Researcher: The target is a DUF6966 domain-containing protein from an unclassified Pseudomonas: MTKSISISATMIRMSALLRAGNKYEWAERLDQYRADLPHGYDFALSQIIGLYGGMGSLTDIVLYYDDQPLIDENNEFAELRTRLYELCMQH

The starting binder is a nanobody, numbered sequentially along its chain: QVQLAESGGGLVQAGGSLRLSCAASGREFLDDTAGWFRQAPGKERDFVAGINNASDILYYADSVKGRFTITRDNYKNTLYLQMDSLKPEDTAVYYCKGLTLTPSGQFTKLVWGQGTLVTVSS

Here is the predicted structure of the unmutated complex.
Amino acid sequence: MTKSISISATMIRMSALLRAGNKYEWAERLDQYRADLPHGYDFALSQIIGLYGGMGSLTDIVLYYDDQPLIDENNEFAELRTRLYELCMQH
Amino acid sequence: QVQLAESGGGLVQAGGSLRLSCAASGREFLDDTAGWFRQAPGKERDFVAGINNASDILYYADSVKGRFTITRDNYKNTLYLQMDSLKPEDTAVYYCKGLTLTPSGQFTKLVWGQGTLVTVSS
């Protein structure tokens, strides 16, 4: 499986979790960056890595439904977030 | 209402030059890595050029390398594309994208402008 395919698959699952946690704008942002991968890989990768920096970044997201944290979904999201970063930092 | 304002498009003869600008007009701002995209009739939107926040890493599609130059002015929150040696194949609507705050101010989302048309005649 190519690195681009692994990144795309990881982002697809992350977007689904974001939507389950009512983070629709974040899900749309991930979907757009994923869609850029085939057309400008290095630029798209730079955009994705940029999601991990600063206040209010991807690392600050907590998933809620009806004001309750989604425990299992947050655990999975954290694992995928780490996986995505590792994939993006590979050569 | 246009939230990102692309400008500078027009009709130009092959070999000519144009300079595009993309400026925030409201609650919009450029992403940390900003870029220009284009869409020719009947085609998908394609990457053209990108630039990081510090302006020291530049990205260009192979089709525009050596002819186009991307710059940004973080103080003015504006992205530029200098297009030289234009070819008919460069004919497209050119877009930038950015982020905007939602009306509540609680979220950001991607925003595209309406685009600026570049037509290159032979």

How does it sit?

Modeller: Every structure and outcome here is computed, and none is measured. Binder T33 in CDR1, Y59 in CDR2 and framework F37 and F47 surround target F43. In CDR3, K97 pairs with target D36, while L99, K109 and L110 lie along the helix carrying target E25, R29, Q32 and Y33.

Researcher: Binder A34, in CDR1, only grazes target F43. Would A34Y make binding worse or better?

Modeller: Far worse, by prediction. No reliable pose emerges, so there are no new contacts to read. A large, rigid ring may not fit where a methyl group sat.

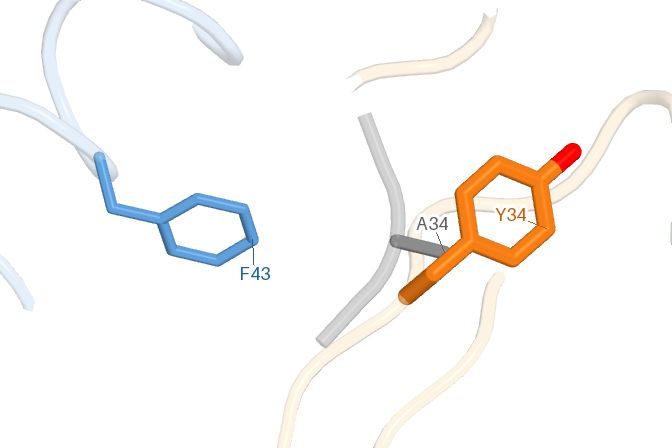
A34Y near target F43, with the old side chain gray, the new one orange and target residues blue. Only one of the repeated predictions is pictured each time, with dashes for its possible hydrogen bonds; the description keeps to bonds found in a majority of the models.

Researcher: Binder D31 hydrogen-bonds to target Y33, and L110 rests against target R29, Q32 and Y33. Suppose D31S and L110M are introduced. What happens?

Modeller: Binding probably weakens sharply, and the binder has no dependable placement. Serine has less reach and methionine is more flexible, but either could be responsible.

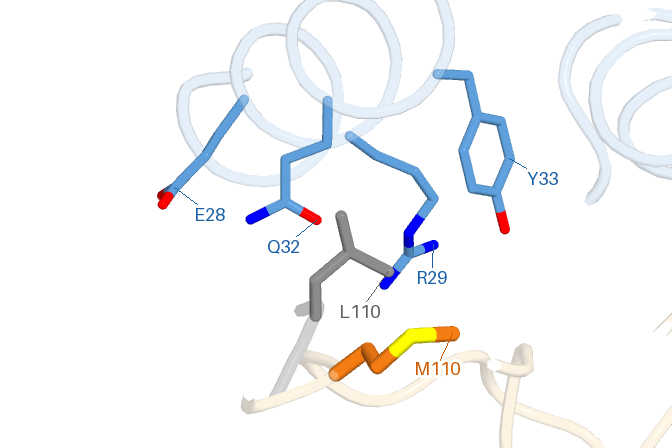
L110M beside target R29, Q32 and Y33.

Researcher: Binder I51, in CDR2, brushes target F43, and Y59 lies against target D42, F43 and S46. With I51L, Y59R and L110E, should we expect improvement?

Modeller: No, expect a steep decline, with the pose left uncertain. Two hydrophobic packing residues become charged at once, which is plausibly costly, though no mutation is isolated.

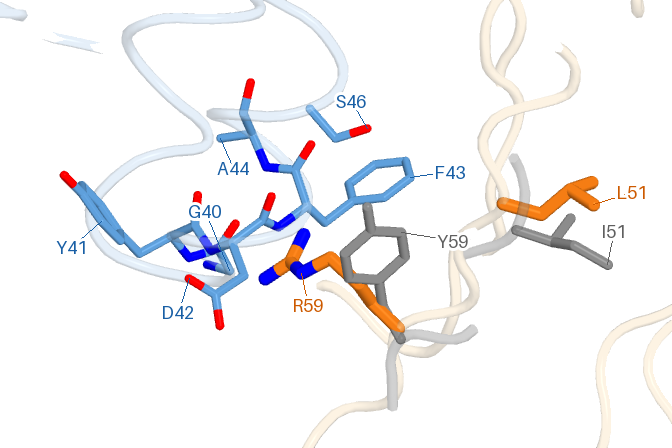
Y59R and I51L overlaid on the earlier pose, near target D42, F43 and S46.

Researcher: At those same CDR2 positions by target F43, are I51P and Y59K tolerated without loss of affinity?

Modeller: No, much of the predicted affinity is lost, and the docking is unresolved. Proline could disturb the strand, and lysine lacks tyrosine's flat packing face.

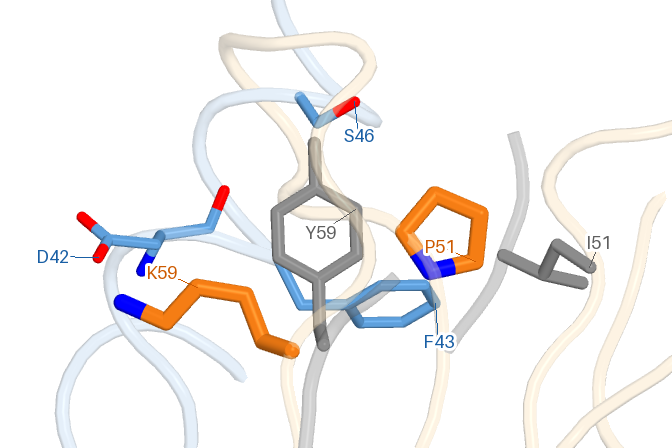
Y59K and I51P overlaid on the earlier pose, near target D42, F43 and S46.

Researcher: Back at binder A34, on the edge of target F43, would A34L help or hurt?

Modeller: It hurts badly in the prediction, leaving no trustworthy pose. As with tyrosine, added hydrophobic bulk seems unwelcome here.

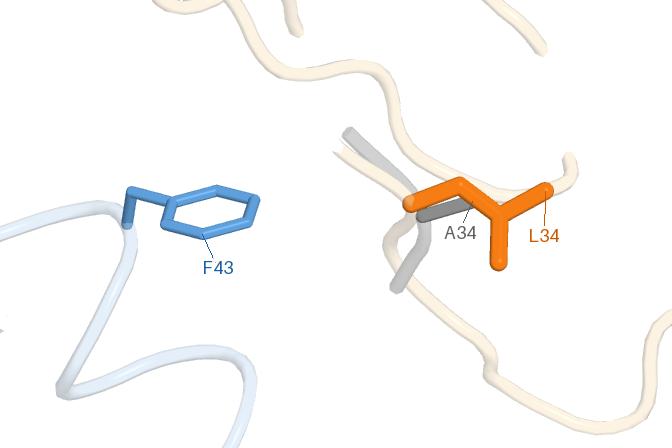
A34L near target F43.

Researcher: Binder T33 contacts target F43 and Q47 and hydrogen-bonds to S46. Suppose T33Q comes with D31N and A34E on either side. What happens to binding?

Modeller: Probably little change, so the start remains the running best. Binder Q33 bonds to the backbone of target S46 and leans on Q47. Binder N52 gains a bond to S46, and the T108 backbone one to target R29. However, N31 loses target Y33 and binder F37 loses F43, so gains and losses may cancel. E34 still only skims F43, and its acceptance here suggests size alone doesn't explain that position.

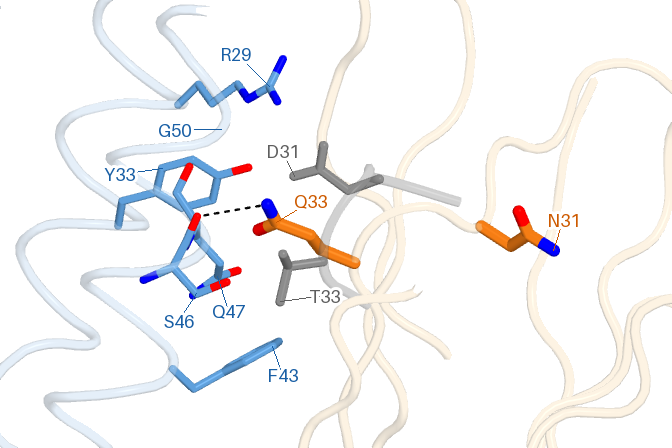
T33Q and D31N among target Y33, F43, S46 and Q47.

Researcher: Binder D32 has no lasting contact, K97 forms a salt bridge with target D36 and a hydrogen bond with Q47, and L110 lies on the target helix. Should D32E, K97T and L110I improve things?

Modeller: No, expect a large decline and no settled pose. Threonine is short and neutral and cannot keep the salt bridge, making it a likely but unproven cause.

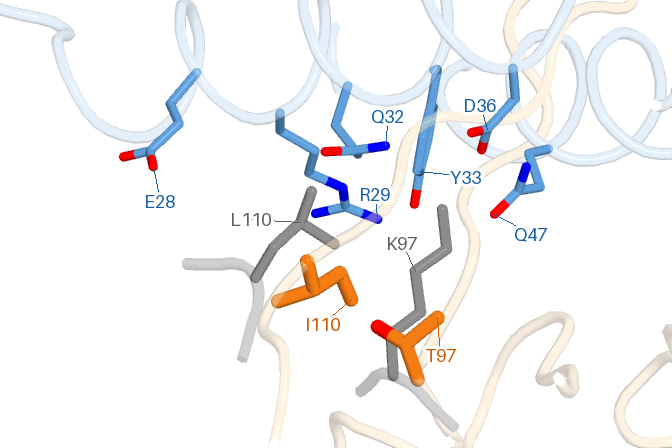
L110I and K97T overlaid on the earlier pose, near target R29, Q32, D36 and Q47.

Researcher: With K97 holding target D36 and Q47, and CDR3's T108 just reaching target R29, are K97R and T108E tolerated?

Modeller: Yes, and predicted affinity even improves, making this the running best. R97 keeps both interactions and adds packing on target Y33, which suits its flat guanidinium group. E108 forms a salt bridge with target R29. Either or both could supply the gain.

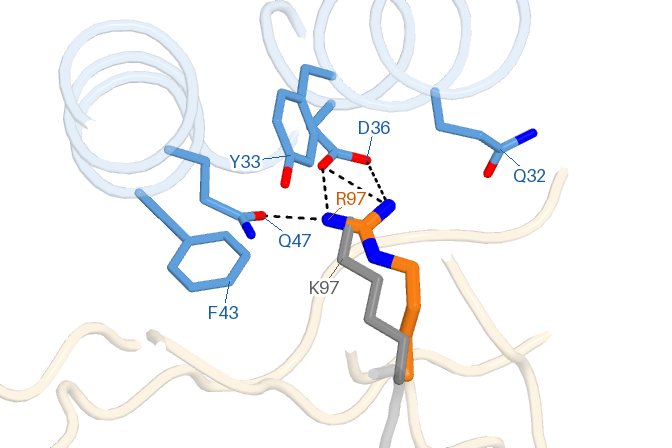
K97R among target Y33, D36 and Q47.

Researcher: Binder G35, in CDR1, has marginal contact with target F43. Y59 covers target D42, F43 and S46, and now hydrogen-bonds to S46. Would G35A with Y59G be worse or better?

Modeller: Worse, as modelled. Binder A35 and L58 settle against F43, and binder E44 against target H39, but G59 has no stable contact and T33 loses F43. The new packing apparently cannot replace what is removed.

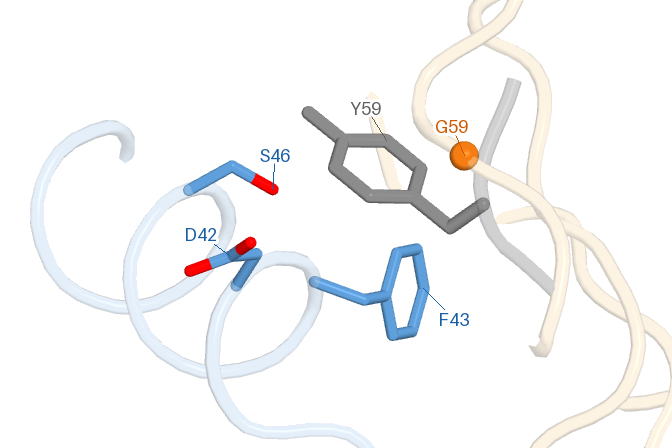
Y59G beside target D42, F43 and S46.

Researcher: Suppose Y59L alone replaces that ring on target D42, F43 and S46. What happens?

Modeller: Binding likely weakens greatly. Leucine still meets D42 and F43 but loses S46, so hydrophobicity alone seems insufficient. The contacts don't explain why it fares worse than the variant with glycine.

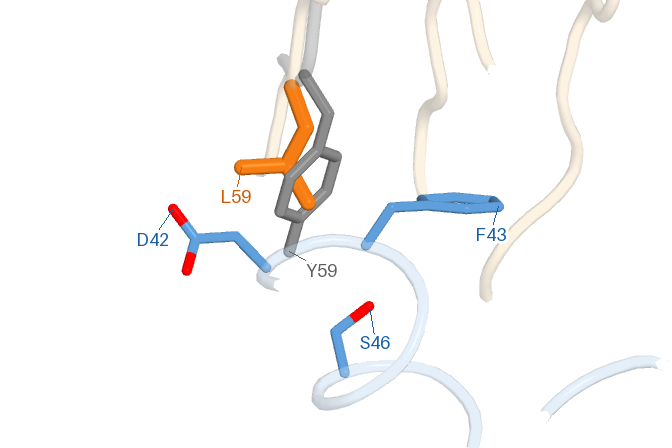
Y59L beside target D42, F43 and S46.

Researcher: In the running best, binder D31 has no persistent partner, T33 touches target F43, and L110 contacts target R29, Q32 and Y33. Should we expect improvement from D31N, T33Q and L110I?

Modeller: Yes, improvement is expected, and all three carry forward. Binder Q33 hydrogen-bonds to target Y33 and packs against Q47. I110 keeps R29 and Q32 but leaves Y33, and N31 stays unpartnered. Binder N52 bonds to target S46, and the E108 backbone to R29. The added hydrogen bonds may explain the gain. Each mutation appeared earlier in a trial that brought no improvement, so accompanying residues seem to matter.

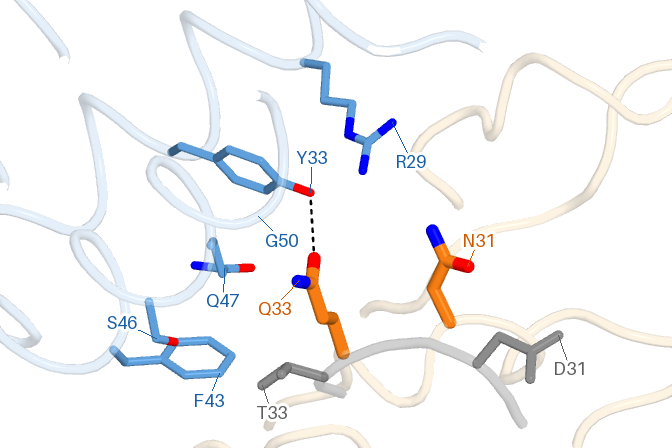
T33Q and D31N near target Y33, F43, S46 and Q47.

Researcher: Binder Y59 sits on target D42 and F43, and R97 engages target D36 and Q47. Are Y59Q and R97K tolerated?

Modeller: No, predicted affinity falls heavily and the pose becomes unreliable. Lysine bridged to D36 in the starting design, so I suspect the lost ring more, although this pair cannot separate them.

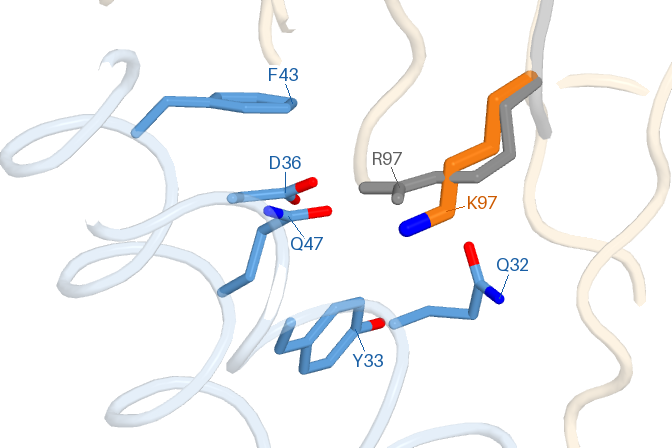
R97K overlaid on the earlier pose, near target Y33, D36 and Q47.

Researcher: Binder T102, in CDR3, makes only glancing contact with target E25. Would T102N make binding worse or better?

Modeller: Better, by prediction, and it becomes the running best. N102 itself holds no steady contact. Binder Y59 regains its bond to target S46, R97 packs against target Y33, and Q106 reaches target G56, while the E108 backbone bond to R29 disappears. The effect looks indirect, perhaps through the shape of the loop.

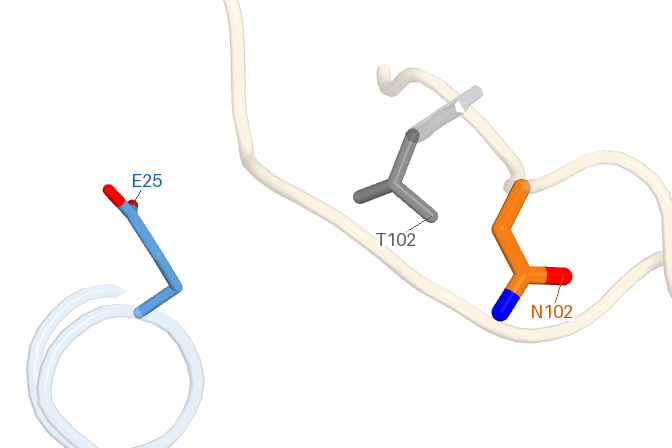
T102N near target E25.

Researcher: Binder F107, in CDR3, lies against target E25, W26 and R29, and Y59 contacts target D42, F43 and S46. Suppose Y59L and F107D are introduced. What follows?

Modeller: Probably much weaker binding, with no convincing pose. Y59L was already costly alone. Aspartate also removes a ring from W26 and puts negative charge near E25, but its share is unknown.

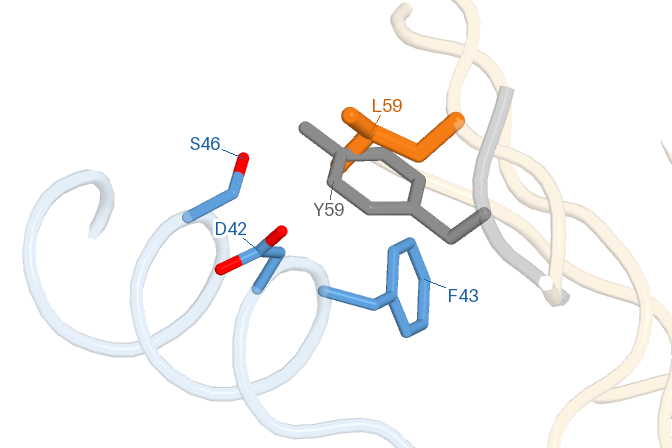
Y59L near target D42, F43 and S46.

Researcher: Y59 packs beside the acidic target D42 and bonds to S46. Should Y59K by itself improve the binder?

Modeller: No, expect a severe decline and an undefined pose. Any attraction to D42 apparently fails to make up for the missing ring.

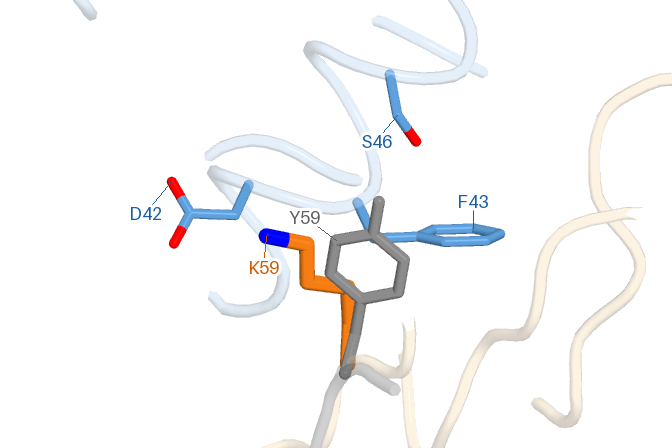
Y59K overlaid on the earlier pose, near target D42, F43 and S46.

Researcher: Y59 has those same partners, and binder K109 rests on target E25. Are Y59F and K109R tolerated?

Modeller: Yes, with predicted affinity about unchanged, so the running best stays. F59 packs against D42, F43 and S46 without the hydrogen bond, and R109 still lies on E25. The ring seems to matter more than its hydroxyl, unless R109 masks a loss.

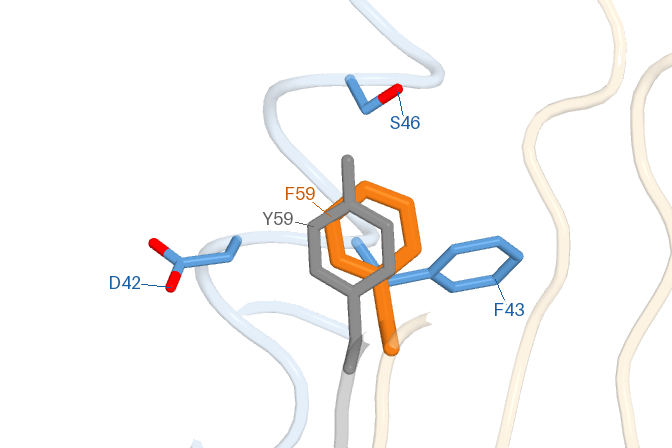
Y59F against target D42, F43 and S46.

Researcher: Would Y59D, replacing the tyrosine on target D42, F43 and S46, be worse or better?

Modeller: Far worse in the prediction, with no credible pose. Repulsion from D42 may contribute, but lysine and leucine also do badly, so the shared cause is probably loss of aromatic packing.

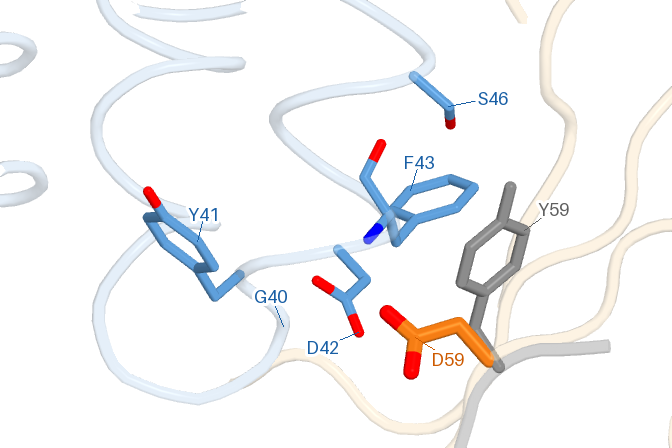
Y59D overlaid on the earlier pose, near target D42, F43 and S46.

Researcher: Which design is best overall?

Modeller: The one carrying D31N, T33Q, K97R, T102N, T108E and L110I, which has a confidently modelled interface and is predicted to bind far better than the start: QVQLAESGGGLVQAGGSLRLSCAASGREFLNDQAGWFRQAPGKERDFVAGINNASDILYYADSVKGRFTITRDNYKNTLYLQMDSLKPEDTAVYYCRGLTLNPSGQFEKIVWGQGTLVTVSS

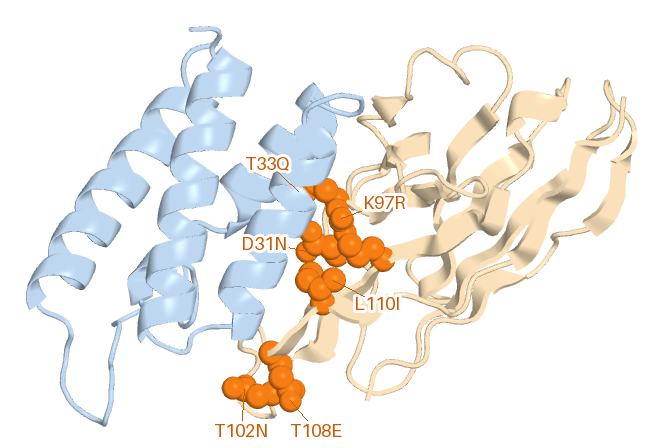
The final complex, with the target pale blue, the binder pale orange and side chains that differ from the start as orange spheres.

Researcher: What does this target want from a binder?

Modeller: The predictions favor an aromatic ring at binder 59 against target D42, F43 and S46, with binder Q33 and F47 also covering F43. They favor a long positive side chain at 97 for target D36, and the best design's arginine also packs on Y33. Along the target helix, binder F107 covers E25, W26 and R29, K109 meets E25, and I110 lies on R29 and Q32. The framework contributes too, with F37 on target D36, D46 on H39 and W112 on Q32.

Among the polar positions, they favor asparagine over threonine at binder 102. N31, which bonds to target Y33 in the final model, and E108, whose salt bridge is not among the final contacts, are supported only in combination. The predictions disfavor non-aromatic replacements at 59, bulky hydrophobic residues at 34 and, less certainly, removing the charge at 97 or the ring at 107.